A phenylalanine on a helix near the end of the target chain marked the binding site, beside a patch of β-sheet and its flanking loops. The target was a predicted cell division protein SepF from Mycoplasmatota, possibly a single domain of it, and the binder was an 84-residue helical miniprotein. All structures and binding effects described here were predicted by a model, and none was measured.

Target sequence: MFFKKKKKQNTNYIKSSDKIIIKQLETDEDSVILDLADKLIDGAPLILNFDLLNVDAANKVIAFFSGVVYTLKGNIETINETVFLFANEEAFLDGSLKRFLENL

Starting binder: SEEVKEELRELVEELKEALKEGKAVKAIETVQEIIEVVAESEEDEEGREEVYIKFKEVRLYYVEGRISDEELLEEIEELIDEFV

The predicted pose of the binder on its target:
């Protein structure tokens, strides 16, 4: 048995992996996509599954989120061919997203 | 055994709490703990392999967003009843 040292960061008291939103997209409608983008901007990493969208729609939405992530200085991680994690720069700093991805 | 069943009841409560709090990753981690407990309770290799296959499929579907929080809990409880 072990006990964990207390760690606090000035900008986030909750692990980034605790804030992940998982969504299988059924549509590429702007209102749905922009709502998810707002959440991403507010610090919630997104796991988005594109397997129900046709290729053109999926590529459009991926390109959109790539641009959002770029402005947030974040990153995109591939979970599989149709499932990706999008997160801002701060979300990657505490190591919880990397650990989650390694343990999948 | 009664100890295995009690451990699983505790883990199912942890799963419910994680889902109630919207903590998808904690829920996924708790499912992995459940898998390990159920697999250890199986006496032969064929049973353990079946546990890994069936439980991991449900866990994968949840990570991919294909099933809801409620469906995850339902499927995990049904699998526990099947094997334990």
């Amino acid at each position: 048995m072990f006990f964990k040292k207390k760690k606090k960061q000035n900008t986030n008291y909750i692990k980034s992996s605790d804030k992940i939103i998982i969504k299988q997209l059924e549509t590429d409608e702007d209102s749905v996509i922009l709502d998810l983008a707002d959440k991403l901007i507010d610090g919630a990493p997104l796991i988005l599954n594109f397997d129900l969208l046709n290729v053109d729609a999926a590529n459009k939405v991926i390109a959109f989120f790539s641009g959002v992530v770029y402005t947030l200085k974040g990153n995109i991680e591939t979970i599989n061919e149709t499932v990706f994690l999008f997160a801002n720069e701060e979300a990657f700093l505490d190591g919880s997203l990397k650990r989650f991805l390694e343990n999948l | 055994s009664e100890e295995v069943k009690e451990e699983l009841r505790e883990l199912v409560e942890e799963l419910k709490e994680a889902l109630k709090e919207g903590k998808a990753v904690k829920a996924i981690e708790t499912v992995q703990e459940i898998i390990e407990v159920v697999a250890e309770s199986e006496e032969d290799e064929e049973g353990r392999e079946e546990v890994y296959i069936k439980f991991k499929e449900v866990r994968l579907y949840y990570v991919e967003g294909r099933i809801s929080d409620e469906e995850l809990l339902e499927e995990i409880e049904e699998l526990i009843d099947e094997f334990v």

At the start, A24, V25 and I28 of binder helix 2 lay across target S17, I20, I22 and F100. Helix 3 and the following loop reached target N49, D51, N80, V83, N103 and L104. Each step was made on the incumbent, the best design so far, and compared with it.

Step 1 combined A24I, E64R and G65S. Binder A24 had rested on target I22, and loop residue G65 had grazed I22 and Q24. E64, ending helix 3, had hydrogen-bonded to target N80 and, through its backbone, to N49, while leaning on V83. The calculation strongly disfavored the variant and found no reliable bound arrangement. Crowding near target I22 or the charge reversal could have been responsible.

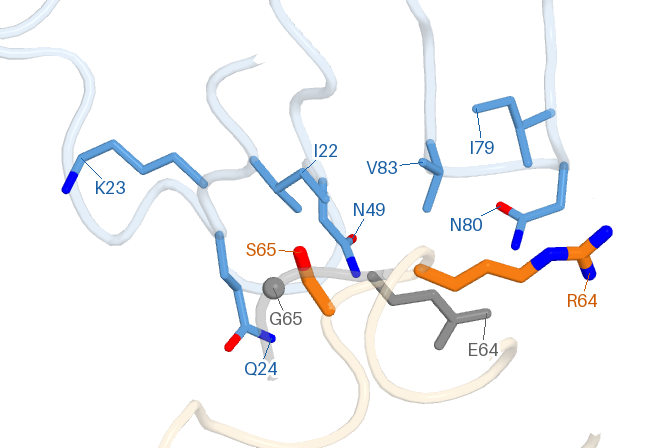
E64R and G65S near target I22, Q24, N49 and N80, with old side chains gray, new ones orange and target residues blue. Dashes in these pictures mark polar contacts in a single prediction; only those that persist from model to model count as bonds in the text.

Step 2 tried I28V, E64D and R66F. Binder I28 had touched target F100, E64 had met N49, N80 and V83, and loop residue R66 had formed a salt bridge with D51. Predicted binding was far worse, and the binder could not be placed with confidence. Shortening two side chains and removing a charge may have loosened several anchors at once.

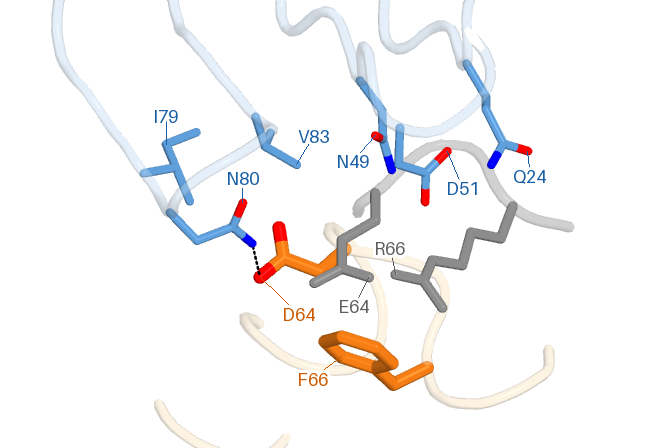
E64D and R66F beside target N49, D51, N80 and V83.

Step 3 made V63Y alone, at a helix 3 valine that sat against target L104. The modelled interaction was essentially unchanged, so the starting design stayed. The tyrosine kept L104 and also reached target I79, suggesting room for a ring but no net reward for it.

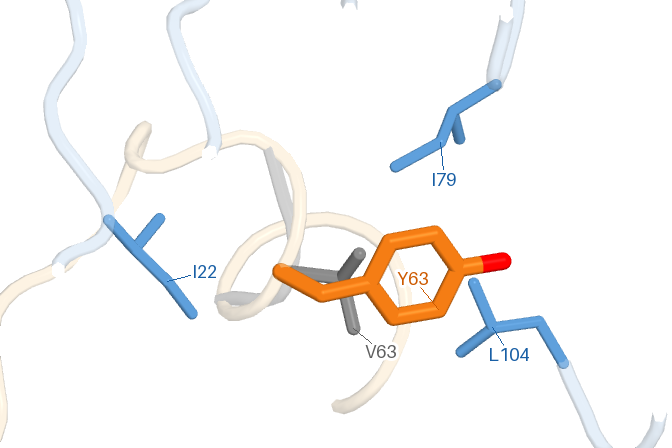
V63Y with target I22, I79 and L104.

Step 4 paired K23R with E64V. Binder K23, in the loop before helix 2, had brushed target D18, while E64 had engaged N49, N80 and V83. The pair was predicted to impair binding severely. No dependable complex emerged to explain this, though β-branched valine may suit the end of helix 3 poorly.

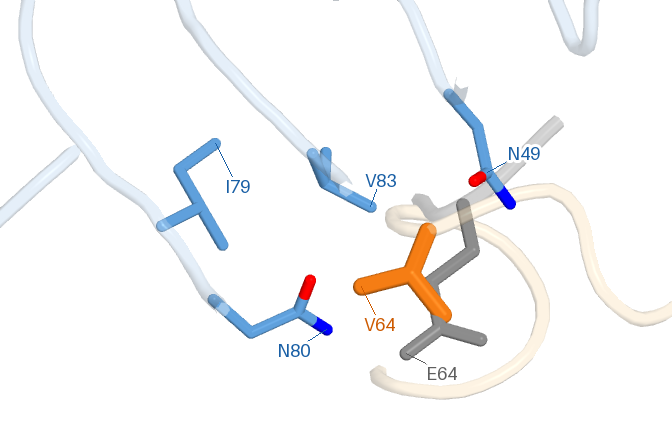
E64V near target N49, I79, N80 and V83.

Step 5 introduced K26T, R59K and E64Y. Binder K26, in helix 2, had lacked a steady partner, R59 in helix 3 had hydrogen-bonded to the backbone of target N103, and E64 still had its original contacts. The variant was predicted to bind better and became the incumbent. T26 hydrogen-bonded to target D18, whereas K59 only skimmed N103 and L104. Y64 gave up target N80 but retained N49 and V83, so the N80 bond appeared dispensable. The new threonine bond was a plausible source of the gain, although no substitution was isolated.

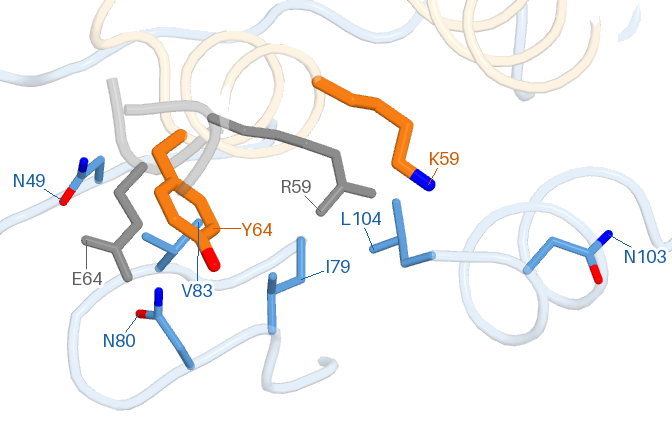
E64Y and R59K with target N49, N80, V83, N103 and L104.

Step 6 brought K23L, A24V and L60M. Binder K23 had lain against target D18 and A24 against I22, while L60 in helix 3 had no lasting contact. The modelled interaction got stronger, and all three were carried forward. L23 touched target D18 and K19, V24 covered I20 and I22, and M60 reached L104. The backbone of binder residues 24 to 26 now also hydrogen-bonded to target D18. The first turn of a helix has free amide groups that suit an aspartate, so the substitutions together may have seated helix 2 where D18 could cap it.

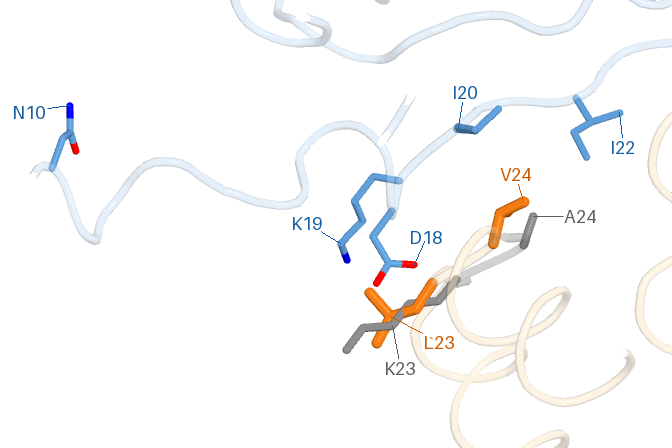
A24V and K23L beside target D18, K19, I20 and I22.

Step 7 tested L23K, T26K and D81E. Binder L23 had contacted target D18 and K19, T26 had bonded to D18, and D81 in helix 4 had no steady partner. The calculation disfavored the set. None of the new residues held on to the target, and binder V24 and V25 lost their backbone bonds to D18. Lysines near the aspartate apparently could not replace a close fit around it.

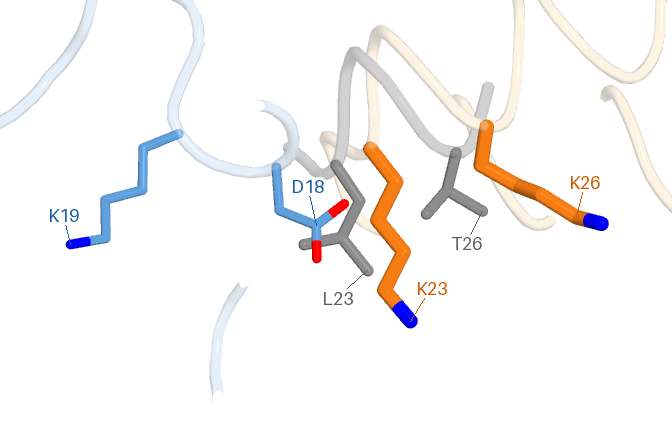
L23K and T26K with target D18 and K19.

Step 8 applied T26W, K56I and R66K. Binder T26 had bonded to target D18, K56 in helix 3 had grazed L104, and R66 had paired with D51. By the model, the variant was much less likely to bind, and its placement was uncertain. A bulky indole may have obstructed target D18, but the other substitutions could also have contributed.

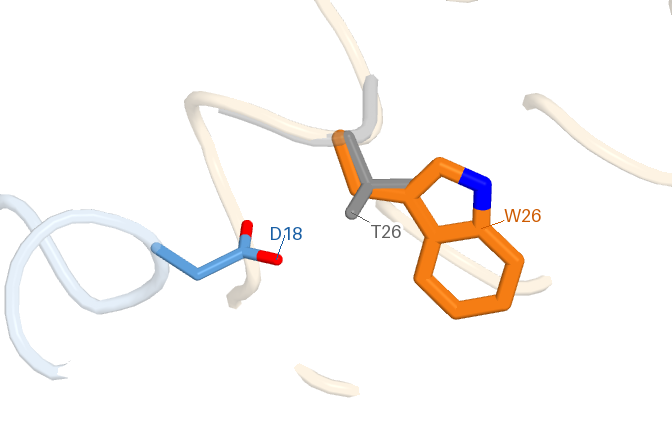
T26W near target D18, with the variant laid onto the earlier design's pose.

Step 9 combined E21L, K59E and V63I. The backbone of binder E21, in helix 1, had hydrogen-bonded to target K19, K59 had skimmed N103 and L104, and V63 had rested on L104. Predicted binding fell sharply. L21 and E59 made no steady contacts, and I63 only brushed target I22, I47 and L104. Binder Y64 picked up target N80, but L23 lost K19, V24 lost a bond to D18, and M60 left L104. Removing an acid near target K19 was one possible cause.

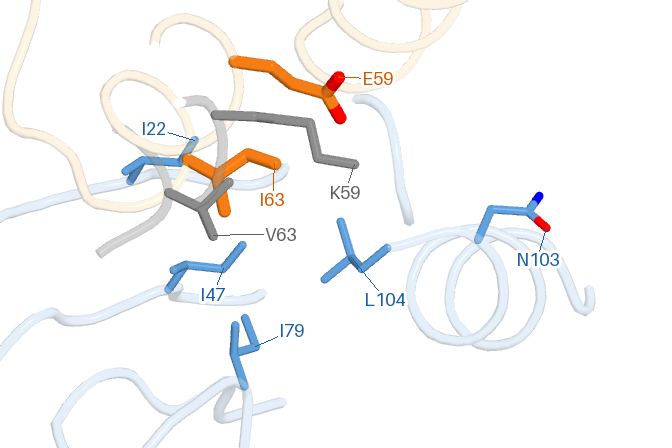
V63I and K59E among target I22, I47, N103 and L104.

Step 10 paired E21K with V63I, again replacing the neighbors of target K19 and L104. This variant was predicted to bind worse. I63 shifted to target F100 and K21 found no partner, while binder L23 lost K19 and V24 lost its backbone bonds to D18. The recurring disturbance suggested that the glutamate helped position this part of the target.

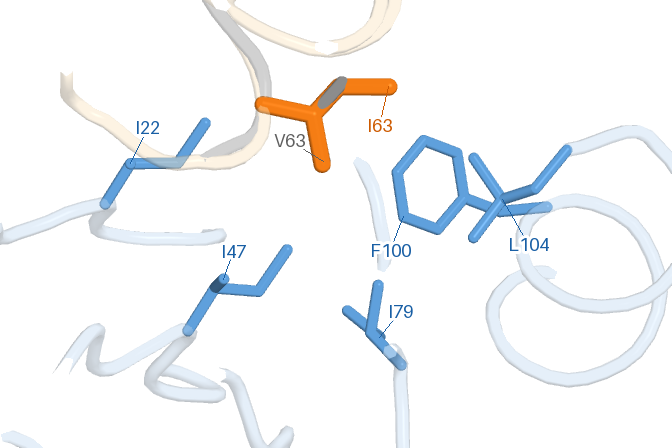
V63I near target I22, F100 and L104, with the old binder laid onto the new pose.

Step 11 made I28H alone, where the helix 2 isoleucine had touched target F100. The calculation favored it, and it entered the incumbent. Histidine spanned target F100, N103 and L104. Binder E29 also gained a salt bridge with target R99, and V63 reached F100. A flat, partly polar ring probably suited this mix of aromatic, amide and aliphatic groups.

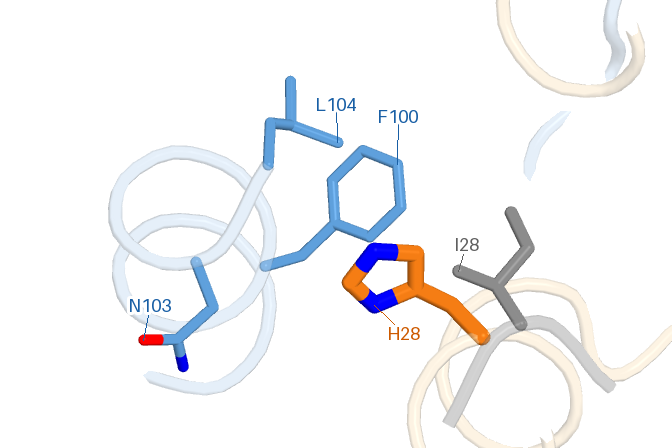
I28H against target F100, N103 and L104.

Step 12 tried T26K with V63I. Binder T26 had hydrogen-bonded to target D18, and V63 had contacted F100 and L104. The modelled interaction got weaker. I63 kept the valine's partners, but K26 let go of target D18, and binder V24 and V25 lost backbone bonds to it. As in step 7, the contacts pointed toward the loss of threonine without proving it responsible.

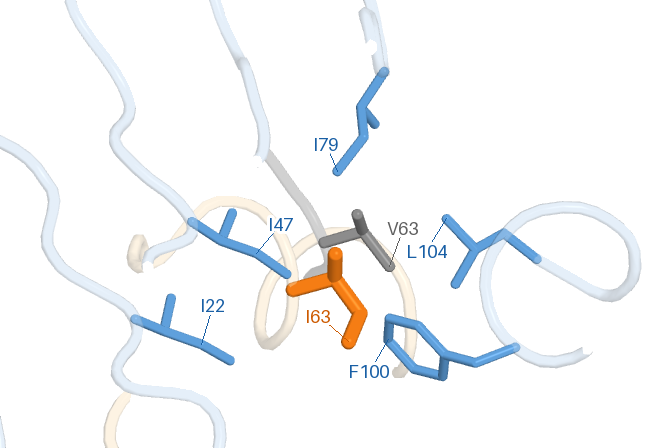
V63I with target I22, I47, F100 and L104.

Step 13 introduced E21V, Q32R and Y64W. Binder E21 by then only grazed target K19, Q32 in helix 2 had brushed N103, and Y64 had held N49 and V83. The combination was predicted to impair binding greatly. W64 preserved the tyrosine's contacts and R32 settled against target N103. However, V21 had no partner, binder L23 lost target K19, and V24 lost its bonds to D18, so the trouble seemed to lie near position 21.

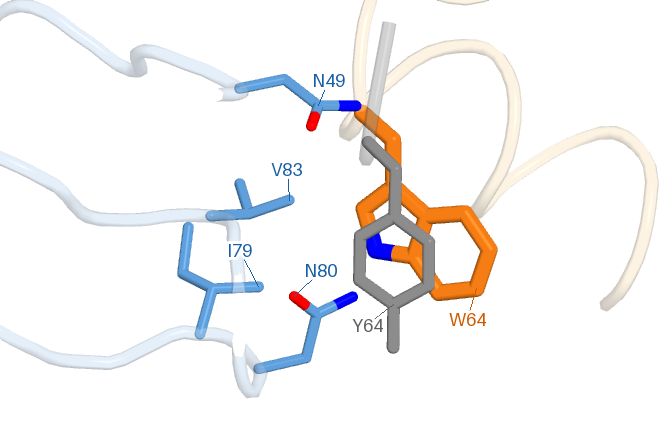
Y64W beside target N49, I79, N80 and V83.

Step 14 made Y62A, at a helix 3 tyrosine that had leaned on target I22. By the model, the variant was less likely to bind. Alanine hardly reached I22, binder H28 lost target N103 and L104, and V63 lost F100. The ring may have braced the binder in a position that served those other contacts.

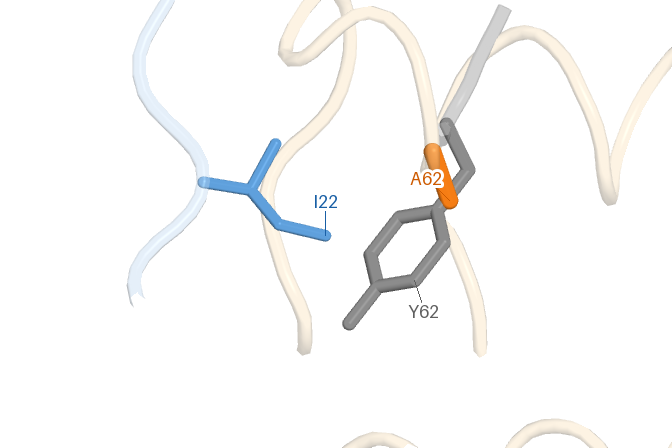
Y62A next to target I22.

Step 15 tested E21V by itself, replacing the glutamate that lightly touched target K19. The calculation strongly disfavored it. Binder V25 gained target S17, but L23 again lost K19 and V24 its bonds to D18. This substitution was thus enough to produce a setback like that of step 13. Despite its faint contact, the glutamate may have attracted target K19 or stabilized the end of helix 1.

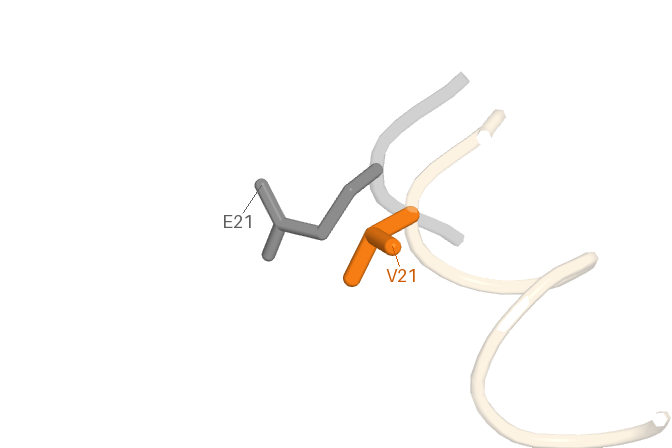
E21V on the binder, with no target residue close enough to be drawn.

Step 16 combined Q32L, V63W and R66L. Binder Q32 had skimmed target N103, V63 had met F100 and L104, and R66 had formed the salt bridge with D51. The modelled interaction became far weaker, with no trustworthy bound structure. Leucine could not replace the charge pair, and tryptophan may have exceeded the space that had accepted tyrosine, but these effects could not be separated.

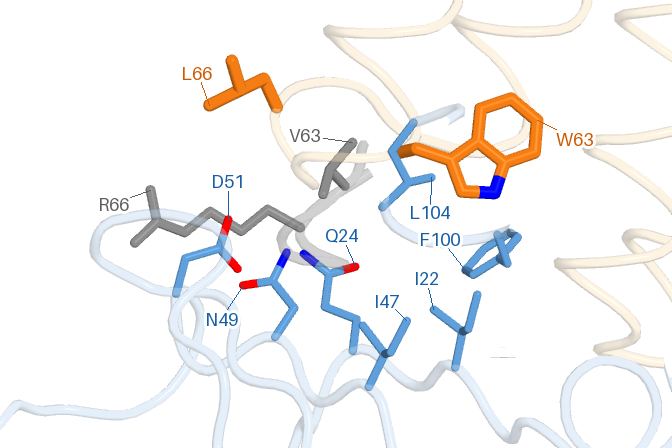
V63W and R66L among target I22, N49, D51, F100 and L104.

Step 17 made V25F. This helix 2 valine had nestled among target D18, I20 and F100, with its backbone bonded to D18. The variant was predicted to bind far worse. Phenylalanine touched target S17, D18 and F100 but lost I20, and the backbone bonding to D18 was partly undone. Binder L23 also lost target K19, and H28 lost L104. The ring was probably too large to let the helix sit closely.

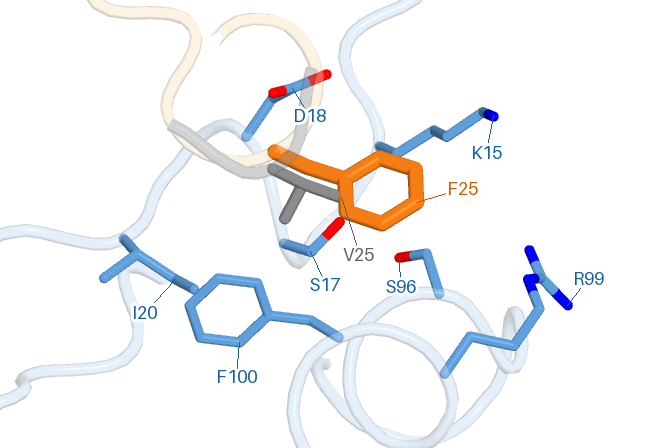
V25F with target S17, D18, I20 and F100.

Step 18 paired H28I with Q32N. Binder H28 had covered target F100, N103 and L104, while Q32 had only brushed N103. The pair was predicted to improve binding and was kept. N32 hydrogen-bonded to the backbone of target N103, and binder K59 settled on L104. I28 touched only F100, binder E29 lost target R99, and V63 lost F100. The result differed from the step 6 incumbent only by Q32N, which isolated that substitution as a gain, probably because the shorter amide lined up better with the target backbone.

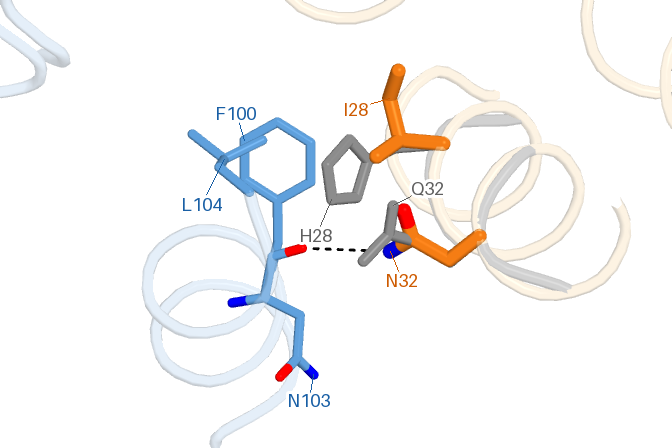
H28I and Q32N near target F100, N103 and L104, with the old binder laid onto the new pose.

The step 18 design was the best overall, carrying K23L, A24V, K26T, Q32N, R59K, L60M and E64Y. It was predicted to bind far better than the start, and its interface was modelled with confidence.

Final binder: SEEVKEELRELVEELKEALKEGLVVTAIETVNEIIEVVAESEEDEEGREEVYIKFKEVKMYYVYGRISDEELLEEIEELIDEFV

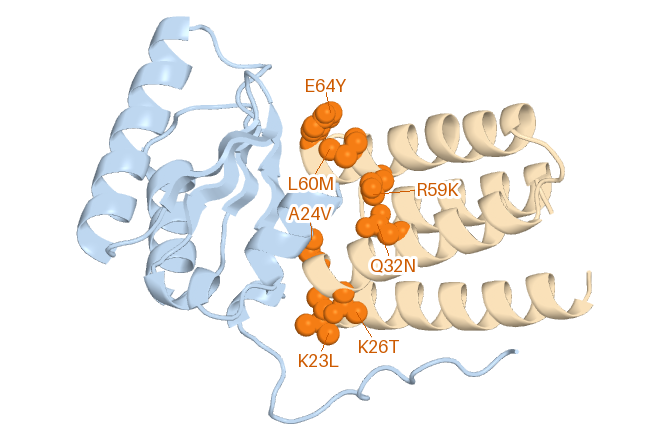
The whole final complex, with the target pale blue, the binder pale orange and side chains that differ from the start as orange spheres.

Against this target, the predictions favored a binder that offered the start of a helix to target D18, through the backbone of residues 24 to 26 and a threonine at 26. Around it, aliphatic binder L23, V24 and V25 covered target K19, I20 and F100, and glutamate was preferred at binder position 21. Target F100 accepted isoleucine at binder position 28, though histidine did better in the direct comparison, and the backbone of target N103 suited asparagine at 32. From helix 3, binder K59, M60 and V63 gathered around target L104, Y62 supplied a ring for I22, and Y64 met N49 and V83, with R66 in the next loop pairing with D51.

The predictions argued most directly against a large ring at binder position 25, valine at 21 and alanine at 62. Lysine or tryptophan at 26, isoleucine or tryptophan at 63, arginine, aspartate or valine at 64, and replacements of R66 appeared only in disfavored combinations, so the case for avoiding each was less certain.